The surface covered by this antibody Fv on small ribosomal subunit protein bS16, from Ruthia magnifica subsp. Calyptogena magnifica, was a patchwork of strands, loops and a helical edge, mixing aromatic and charged side chains with accessible backbone. All structures and effects on binding described here were computed, not measured.

Target sequence: MVKIRLARGGAKKKPFYLIVATDSRKRRDSGYYIERLGYFNPVAHGQEVRLTIEKDRFAYWTSKGAQISDRVKQLVKEFKDPSIYEKRVAT

Starting Fv: VH: EVQLVQSGAEVKKPGSSVKVSCKASGGSISYAVINWVRQAPGQGLEWMGGIRPSYDLLNYAQKFQGRVTITADESTSTAYMELSSLRSEDTAVYFCARTLKSPIEPEDIWGQGTMVTVSS VL: QSVLTQPPSASGTPGLRVTISCSGSSSNIGGSLINWYQHLPGTAPKLLIHSFWNRASGVPDRFSGSKSGTSASLAISGLQSEDEADYYCAADLASMNSLVFGGGTKLTVL

Predicted structure:
Amino acid sequence: MVKIRLARGGAKKKPFYLIVATDSRKRRDSGYYIERLGYFNPVAHGQEVRLTIEKDRFAYWTSKGAQISDRVKQLVKEFKDPSIYEKRVAT
Amino acid sequence: EVQLVQSGAEVKKPGSSVKVSCKASGGSISYAVINWVRQAPGQGLEWMGGIRPSYDLLNYAQKFQGRVTITADESTSTAYMELSSLRSEDTAVYFCARTLKSPIEPEDIWGQGTMVTVSS
Amino acid sequence: QSVLTQPPSASGTPGLRVTISCSGSSSNIGGSLINWYQHLPGTAPKLLIHSFWNRASGVPDRFSGSKSGTSASLAISGLQSEDEADYYCAADLASMNSLVFGGGTKLTVL
Repeated sequence: MVKIRLARGGAKKKPFYLIVATDSRKRRDSGYYIERLGYFNPVAHGQEVRLTIEKDRFAYWTSKGAQISDRVKQLVKEFKDPSIYEKRVAT
Repeated sequence: EVQLVQSGAEVKKPGSSVKVSCKASGGSISYAVINWVRQAPGQGLEWMGGIRPSYDLLNYAQKFQGRVTITADESTSTAYMELSSLRSEDTAVYFCARTLKSPIEPEDIWGQGTMVTVSS
Repeated sequence: QSVLTQPPSASGTPGLRVTISCSGSSSNIGGSLINWYQHLPGTAPKLLIHSFWNRASGVPDRFSGSKSGTSASLAISGLQSEDEADYYCAADLASMNSLVFGGGTKLTVL
């Protein structure tokens, strides 16, 4: 079974997340993944990239029945409509 | 400890094809990416393509699309790269590399390289 | 054709620090993972740094990586004669599931 979830990367002071396709049946270790589908830096500022999602590769895995974590579902909404994030930060 | 052993050096004529093998010992090629990278004399490293055998995921660099074929046989833990319509500029050392992708502790192991010389 | 630009050469003095730059764009550095490889003559390349600044297993802590905007850097402190090698940055591209190598930097230790 393939799952689409966040995988934590980076250093202690510079956290970031990968949006990854993982195989829950083959490797239980949280480090290994099939394919990177995106990148998320919750503390991005300046020229730093906050969020990328590879639409075509994401769609491929969902067409194969991949389960999507709740956090990734939220990021997909934010990627499609950035005003969701902008409204929350403004309030 | 996984080791990658590549097939031996080859001398080829222009217009022919070459097929380089890459066998994993002490482990398998399942769940890994097998990448092919070459280096021509006096040049830098150049990615040619990669395969994930367990998921039928295969990508080629645009420069080699149409001339390169990458395959794998999980039962023998062996990957192959075939380059057709050889030219003199294809003279290079060809490397295979096995990568288990991870944001924490990736495993990255390279074969010894295979010299392919294309001359008339 | 590399979209990652490295100086073709660099030099350093034993015991001191050297840095090697890797310049790109928001499409290869800004949103991608950057790795660094060491390539000694007559051997296979070796992964030094993955994910911008994480050392690969078995790599001495005198090797470090950093990232700023569309640039990445490899730093080698306490430079040793065996560090004389070619060094490559590479972008691990999600959309292509591929690697793009920089042009490489030949490091000389004087």

Numbering is sequential along each chain. Antibody residues are marked heavy or light, and unmarked residues belong to the target.

In the starting model, heavy CDR-H3 lay along the Gly31–Tyr33 loop, while heavy Arg52 and heavy Tyr55 flanked Ile34. Light Leu33 and light Trp53 covered the area around Phe16, and light Asp92 formed a salt bridge with Arg36. This design was the initial reference, and each mutant was built from and compared with the best design so far.

Heavy E105D, in CDR-H3, was predicted to be neutral. Glutamate and the shorter aspartate both only grazed Tyr32, so there was probably little to gain or lose. The reference stayed as it was.

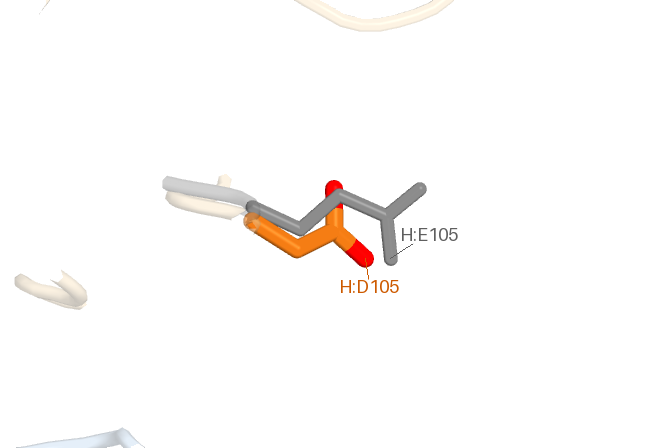
Heavy E105D, with no target residue near enough to draw; close-ups show old side chains in gray, new ones in orange and target residues in blue. Here and below, any dashes link polar atoms that lie close in one sampled model; the text goes by what most predictions agree on, which may be fewer bonds.

Light L33F with light W53V came out far behind in the prediction. In CDR-L1, the leucine had rested against Phe16, Leu18 and Arg36, while the CDR-L2 tryptophan had covered Gly10, Ala11, Lys14 and Phe16. The mutant could not be placed reliably on the target. Enlarging one side chain while shrinking the other may have spoiled the fit around Phe16, but their effects could not be separated.

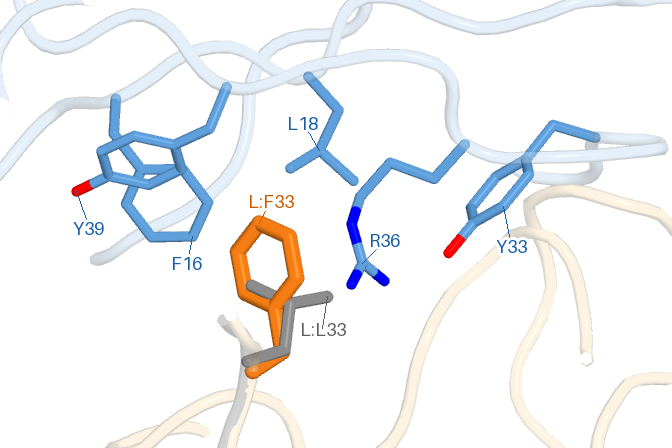
Light L33F, overlaid on the reference pose, with target Phe16, Leu18, Tyr33, Arg36 and Tyr39.

Combining heavy L57M and light G31P left predicted affinity about the same. The CDR-H2 methionine settled against Glu35, which leucine had only brushed. In CDR-L1, proline made a backbone hydrogen bond to Arg36 where glycine had lacked a stable contact, and light Gly30 bonded to Tyr39. These added contacts brought no net advantage, and the pair was not kept.

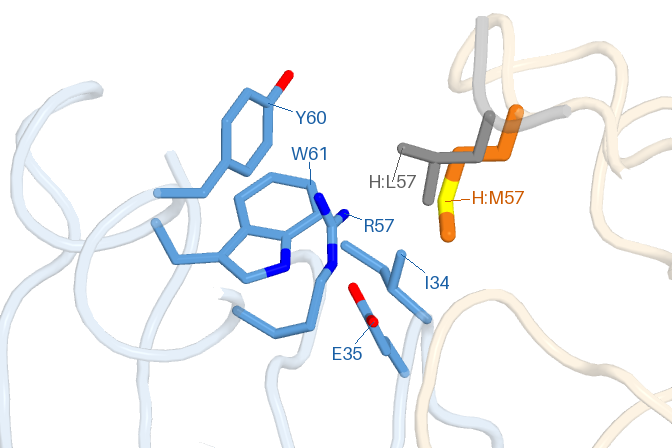
Heavy L57M near target Ile34, Glu35, Arg57, Tyr60 and Trp61.

With heavy L100F and heavy S102R, the modelled interaction got weaker. Phenylalanine lay against Tyr32 as leucine had, but arginine kept only the Gly31 contact, whereas serine had also reached Tyr32. Extra bulk in CDR-H3 may have fitted this target loop poorly, though either substitution could have been responsible.

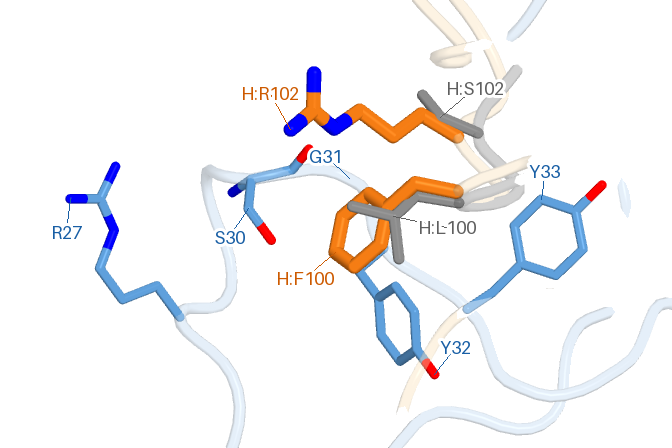
Heavy S102R and heavy L100F beside target Arg27, Ser30, Gly31, Tyr32 and Tyr33.

The mutant carrying light F52N and light A94G was predicted to be beneficial and became the reference. Light position 52, in CDR-L2, had no lasting target contact with either residue. In CDR-L3, glycine gave up alanine's contact with Glu54 and barely met Glu35 and Arg36, yet nearby light Met96 gained a backbone hydrogen bond to Glu35 and leaned on Arg57. Removing a methyl group may have let the loop settle differently, although this pair alone could not assign the credit.

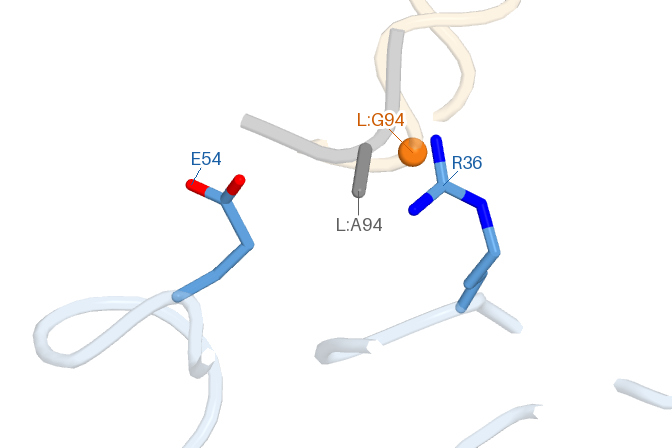
Light A94G with target Arg36 and Glu54.

For light G31P together with light G94A, predicted affinity was lower. Proline reached Thr52 and alanine regained Glu54, but the heavy chain lost contacts with Asp23, Trp61 and the Ser30 backbone. Local gains in the light chain thus seemed to come at a cost across the interface.

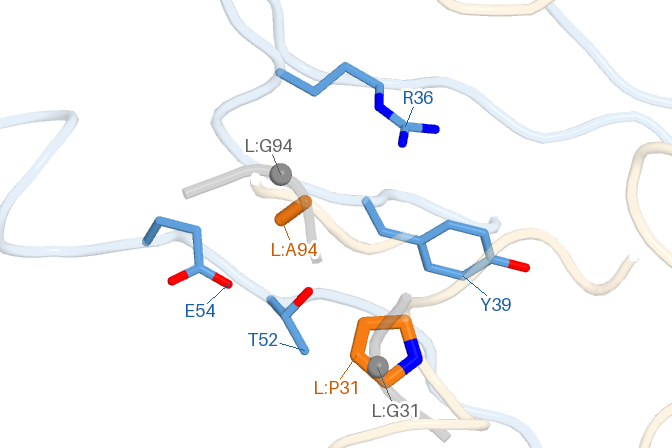
Light G31P and light G94A among target Arg36, Tyr39, Thr52 and Glu54.

Light G94A by itself was predicted to be deleterious. Alanine pressed against Arg36 and Glu54, while light Met96 lost its hold on Glu35 and Arg57, and heavy Tyr55 left Trp61. This reversion isolated glycine as a contributor to the earlier gain, perhaps through its small size or backbone freedom. A residue can matter while scarcely touching the target.

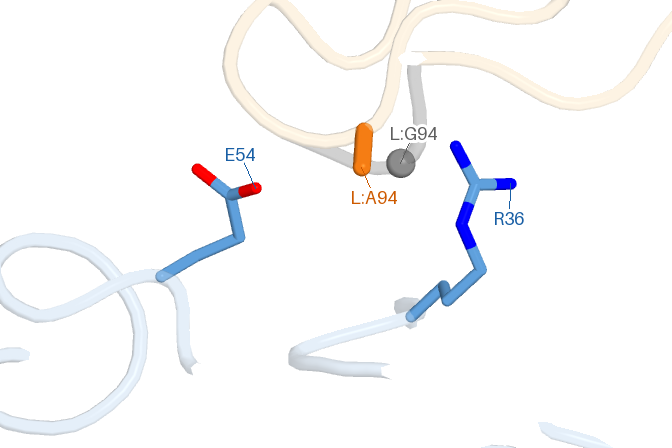
Light G94A beside target Arg36 and Glu54.

Heavy S102G was expected to reduce affinity. Serine had hydrogen-bonded to the Ser30 backbone and rested on Tyr32, whereas glycine only skimmed Gly31 and Tyr33. Light Asp92 regained its salt bridge with Arg36, but that apparently did not compensate. A small hydroxyl-bearing side chain seemed well matched to the target's loop backbone.

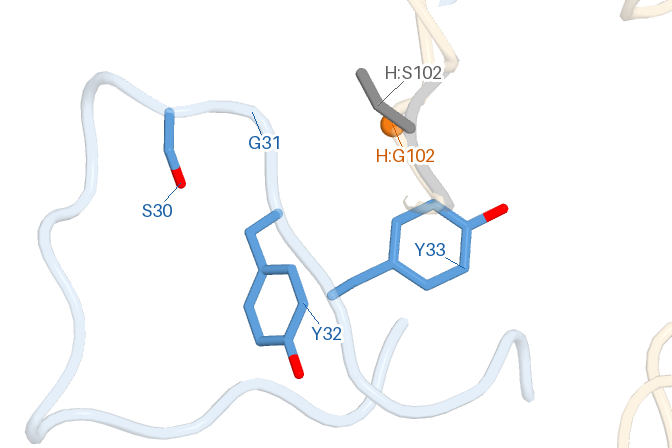
Heavy S102G with target Ser30, Gly31, Tyr32 and Tyr33.

Light G31V made no appreciable difference to predicted affinity and was not adopted. Glycine had been in marginal contact with Arg36 and Tyr39, and valine formed a backbone hydrogen bond to Arg36. That bond was evidently not enough on its own.

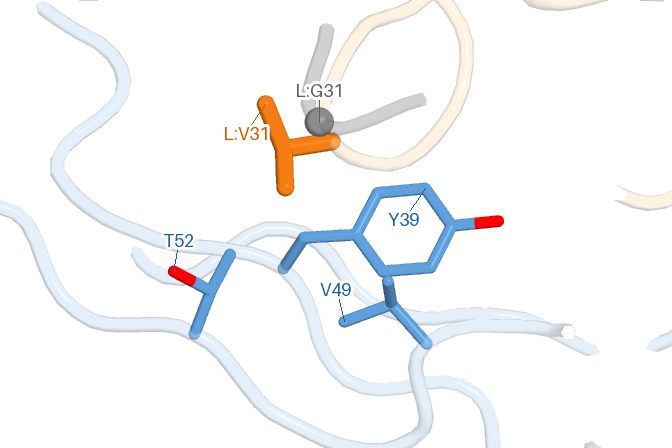
Light G31V near target Tyr39, Val49 and Thr52.

Heavy P103A plus heavy E105R came out level with the reference in the prediction. Proline had nestled among Arg8, Leu18, Gly31 and Tyr33; alanine kept Leu18 and made a backbone hydrogen bond with Gly31. Arginine lost glutamate's faint touch on Ser30 and Tyr32. Meanwhile, Tyr32 exchanged its contacts with heavy Ser102 and heavy Glu107 for ones with heavy Tyr31 and heavy Arg52, a rearrangement that may have balanced out. Neither substitution was retained.

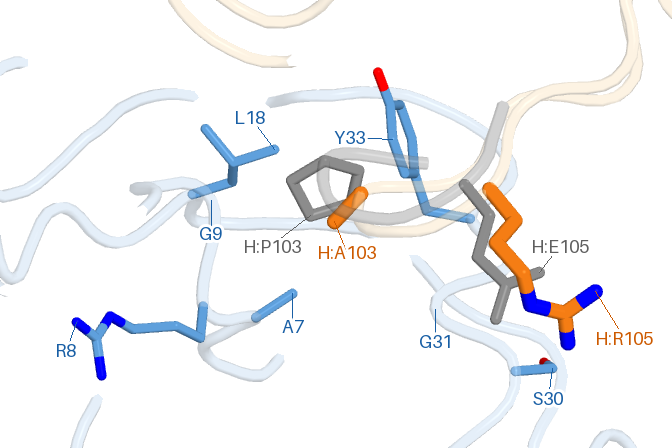
Heavy P103A and heavy E105R with target Ala7, Arg8, Gly9, Leu18, Ser30, Gly31 and Tyr33.

When light S51N was paired with light G94P, the modelled interaction weakened. The CDR-L2 change merely traded a glancing contact with Phe16 for one with Leu18. Proline, like alanine before it, lay against Arg36 and Glu54. Neighbouring light Leu93 lost its backbone hydrogen bond to Arg36, and heavy Ser102 its bond to Ser30. The result was consistent with a preference for glycine in CDR-L3, without isolating it.

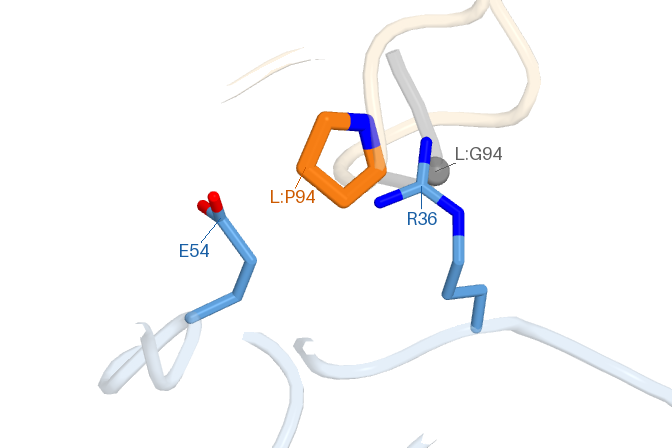
Light G94P against target Arg36 and Glu54.

Heavy K101Y with light G31V fell behind in the prediction. Tyrosine preserved lysine's backbone hydrogen bond and packing with Tyr33, and valine now touched Val49 and Thr52. Since the valine alone had been neutral, suspicion fell on the tyrosine or the combination, but the contacts did not explain the loss.

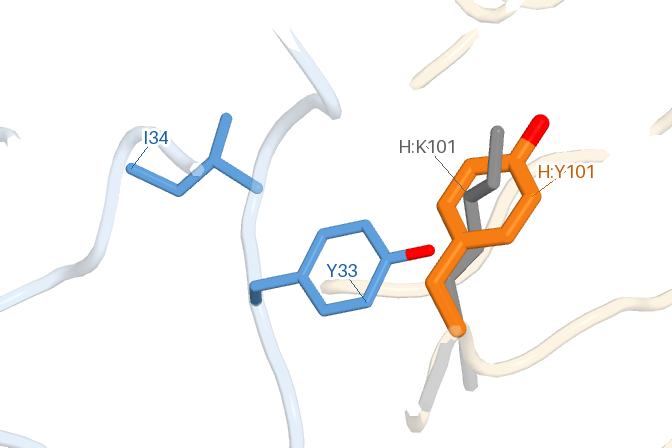
Heavy K101Y beside target Tyr33 and Ile34.

Predicted affinity was essentially unchanged by heavy P106E and light W53F. Glutamate just reached Tyr33 from a CDR-H3 position that had had no stable contact. Phenylalanine gave up tryptophan's packing on Gly10 and Phe16 and only brushed Lys14. Gains elsewhere, including light Leu33 on Tyr39, may have offset the losses. The reference stood.

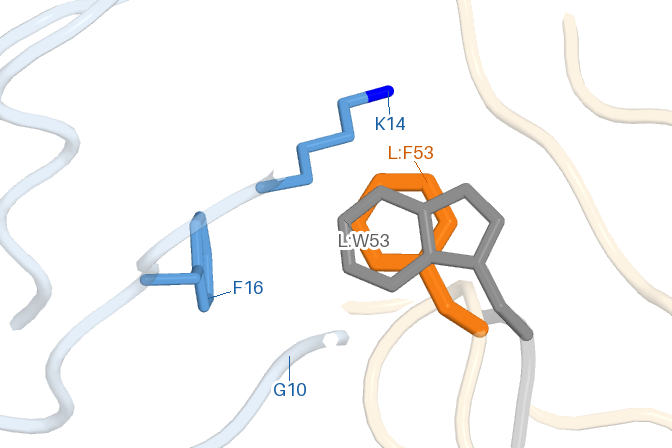
Light W53F near target Gly10, Lys14 and Phe16.

Light M96K was predicted to be neutral and was set aside. Lysine kept the backbone hydrogen bond to Glu35 and still lay along Arg57, despite bringing like charges together. This suggested that backbone placement and a long, flexible side chain counted for more here than charge.

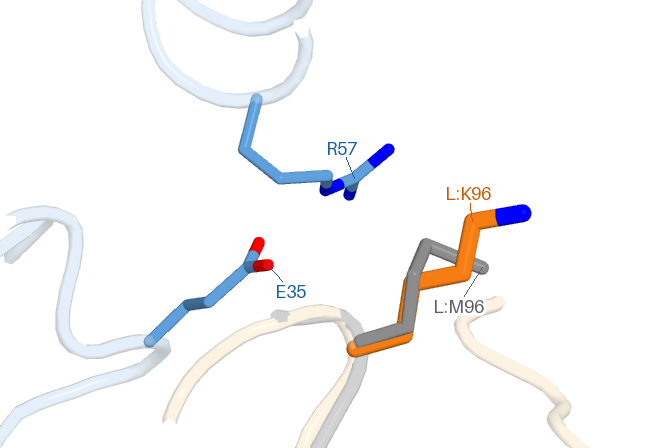
Light M96K with target Glu35 and Arg57.

Heavy R52H and heavy L100Q together were expected to enhance affinity, and this mutant became the reference. In CDR-H2, histidine stayed against Ile34 but lost arginine's hydrogen bonds to the Tyr33 and Ile34 backbone; light Asn97 now bonded to the Ile34 backbone instead. Glutamine kept leucine's packing on Tyr32 and added a hydrogen bond to it. An amide suits a tyrosine, which offers both a ring and a hydroxyl, but neither substitution was tested alone.

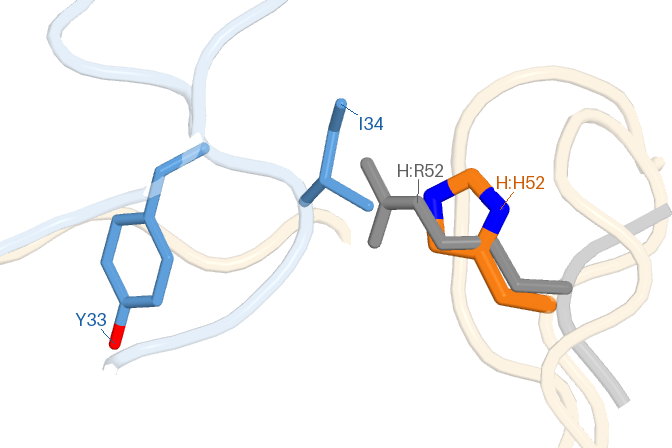
Heavy R52H next to target Tyr33 and Ile34.

On this background, light G31P came out ahead in the prediction and was carried forward. Glycine already made the backbone hydrogen bond to Arg36, and proline retained it. Light Gly30 gained a backbone bond to Tyr39, while light Leu33 lost Tyr39 and heavy Pro103 lost Gly9. Proline may have stiffened CDR-L1 in a useful shape. Its earlier appearances had involved other backgrounds and a second substitution, which could have masked any benefit.

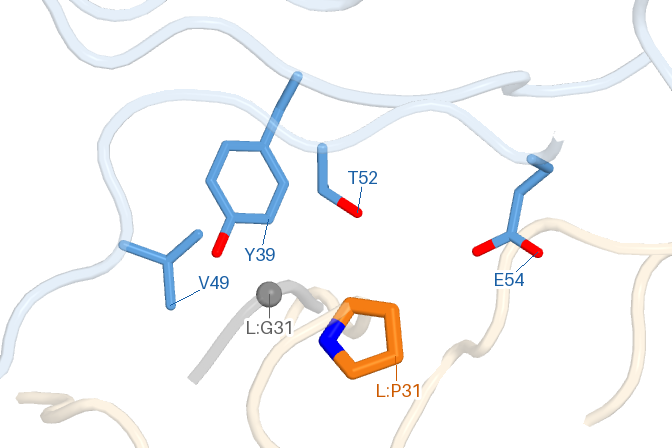
Light G31P with target Tyr39, Val49, Thr52 and Glu54.

Heavy L57M combined with light G94A gave lower predicted affinity. Methionine rested on Glu35 just as leucine did. Alanine pressed on Arg36, and adjacent light Ser95 lost its contact with Glu54, which pointed to CDR-L3 as the likelier cause.

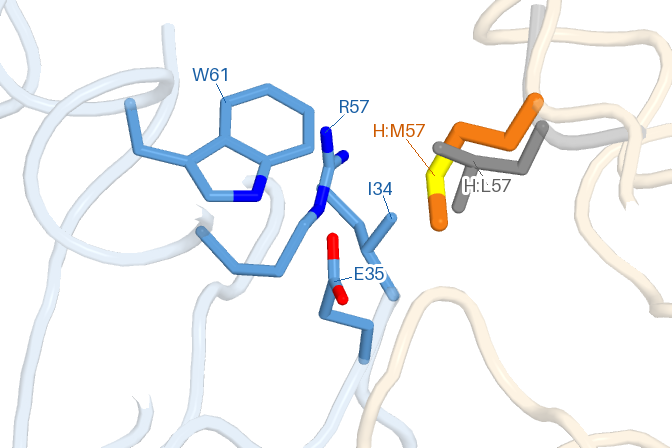
Heavy L57M among target Ile34, Glu35, Arg57 and Trp61.

With light G94A alone, the modelled interaction was again weaker. Alanine contacted Arg36 and Glu54, and light Ser95 once more lost Glu54. The contacts sacrificed differed between backgrounds, but even a methyl group here seemed to keep the surrounding residues from their best arrangement.

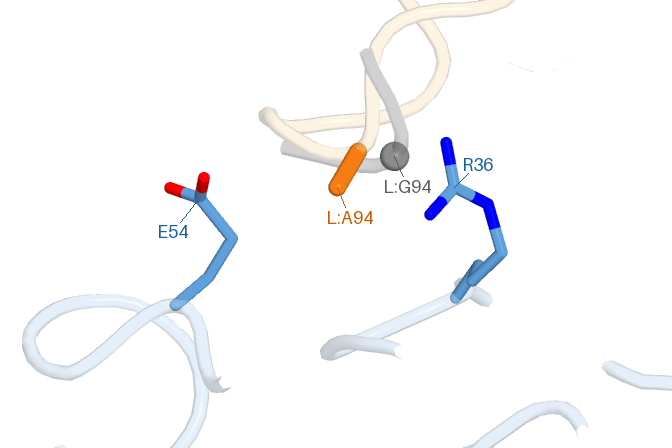
Light G94A alongside target Arg36 and Glu54.

The best design overall carried heavy R52H and L100Q with light G31P, F52N and A94G. It came out far ahead of the starting Fv in the prediction, with a confidently modelled interface.

Final Fv: VH: EVQLVQSGAEVKKPGSSVKVSCKASGGSISYAVINWVRQAPGQGLEWMGGIHPSYDLLNYAQKFQGRVTITADESTSTAYMELSSLRSEDTAVYFCARTQKSPIEPEDIWGQGTMVTVSS VL: QSVLTQPPSASGTPGLRVTISCSGSSSNIGPSLINWYQHLPGTAPKLLIHSNWNRASGVPDRFSGSKSGTSASLAISGLQSEDEADYYCAADLGSMNSLVFGGGTKLTVL

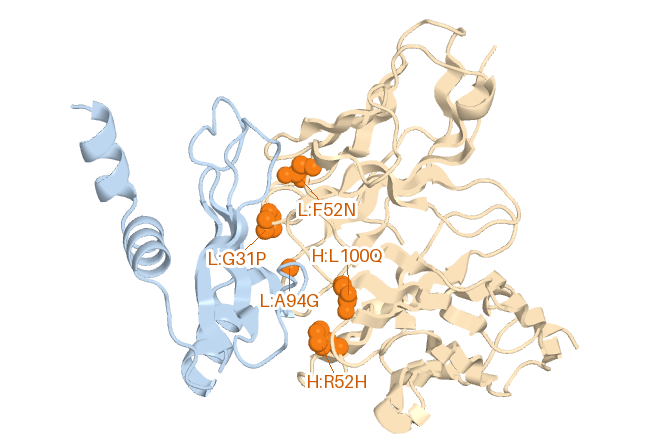
The final complex, with the target in pale blue, the binder in pale orange and side chains that differ from the start as orange spheres.

Overall, the predictions favored a binder that followed the target's Tyr32–Arg36 stretch closely. In the heavy chain, Gln100 and a small, polar Ser102 lay on Tyr32, and heavy Lys101 paired its backbone with Tyr33. Aromatic heavy Tyr55 covered Ile34 and Trp61 while hydrogen-bonding to Asp23. The preference for heavy Gln100 was established only together with heavy His52.

In the light chain, the predictions favored loops that presented their backbone: light Pro31 and light Asp92 to Arg36, light Gly30 to Tyr39, and light Met96 to Glu35. Glycine at light 94 was the most consistent preference. Hydrophobic light Leu33 and aromatic light Trp53 covered Phe16, although a mutant with phenylalanine at light 53 was tolerated, as were changes at heavy 103, heavy 105 and light 96.

The predictions argued against alanine, and probably proline, at light 94, and against removing the heavy Ser102 side chain. They also disfavored the bulky heavy L100F and S102R pair, heavy K101Y alongside light G31V, and above all light L33F with W53V. Extra contacts at a substituted residue were a poor guide unless the rest of the modelled interface also stayed well seated.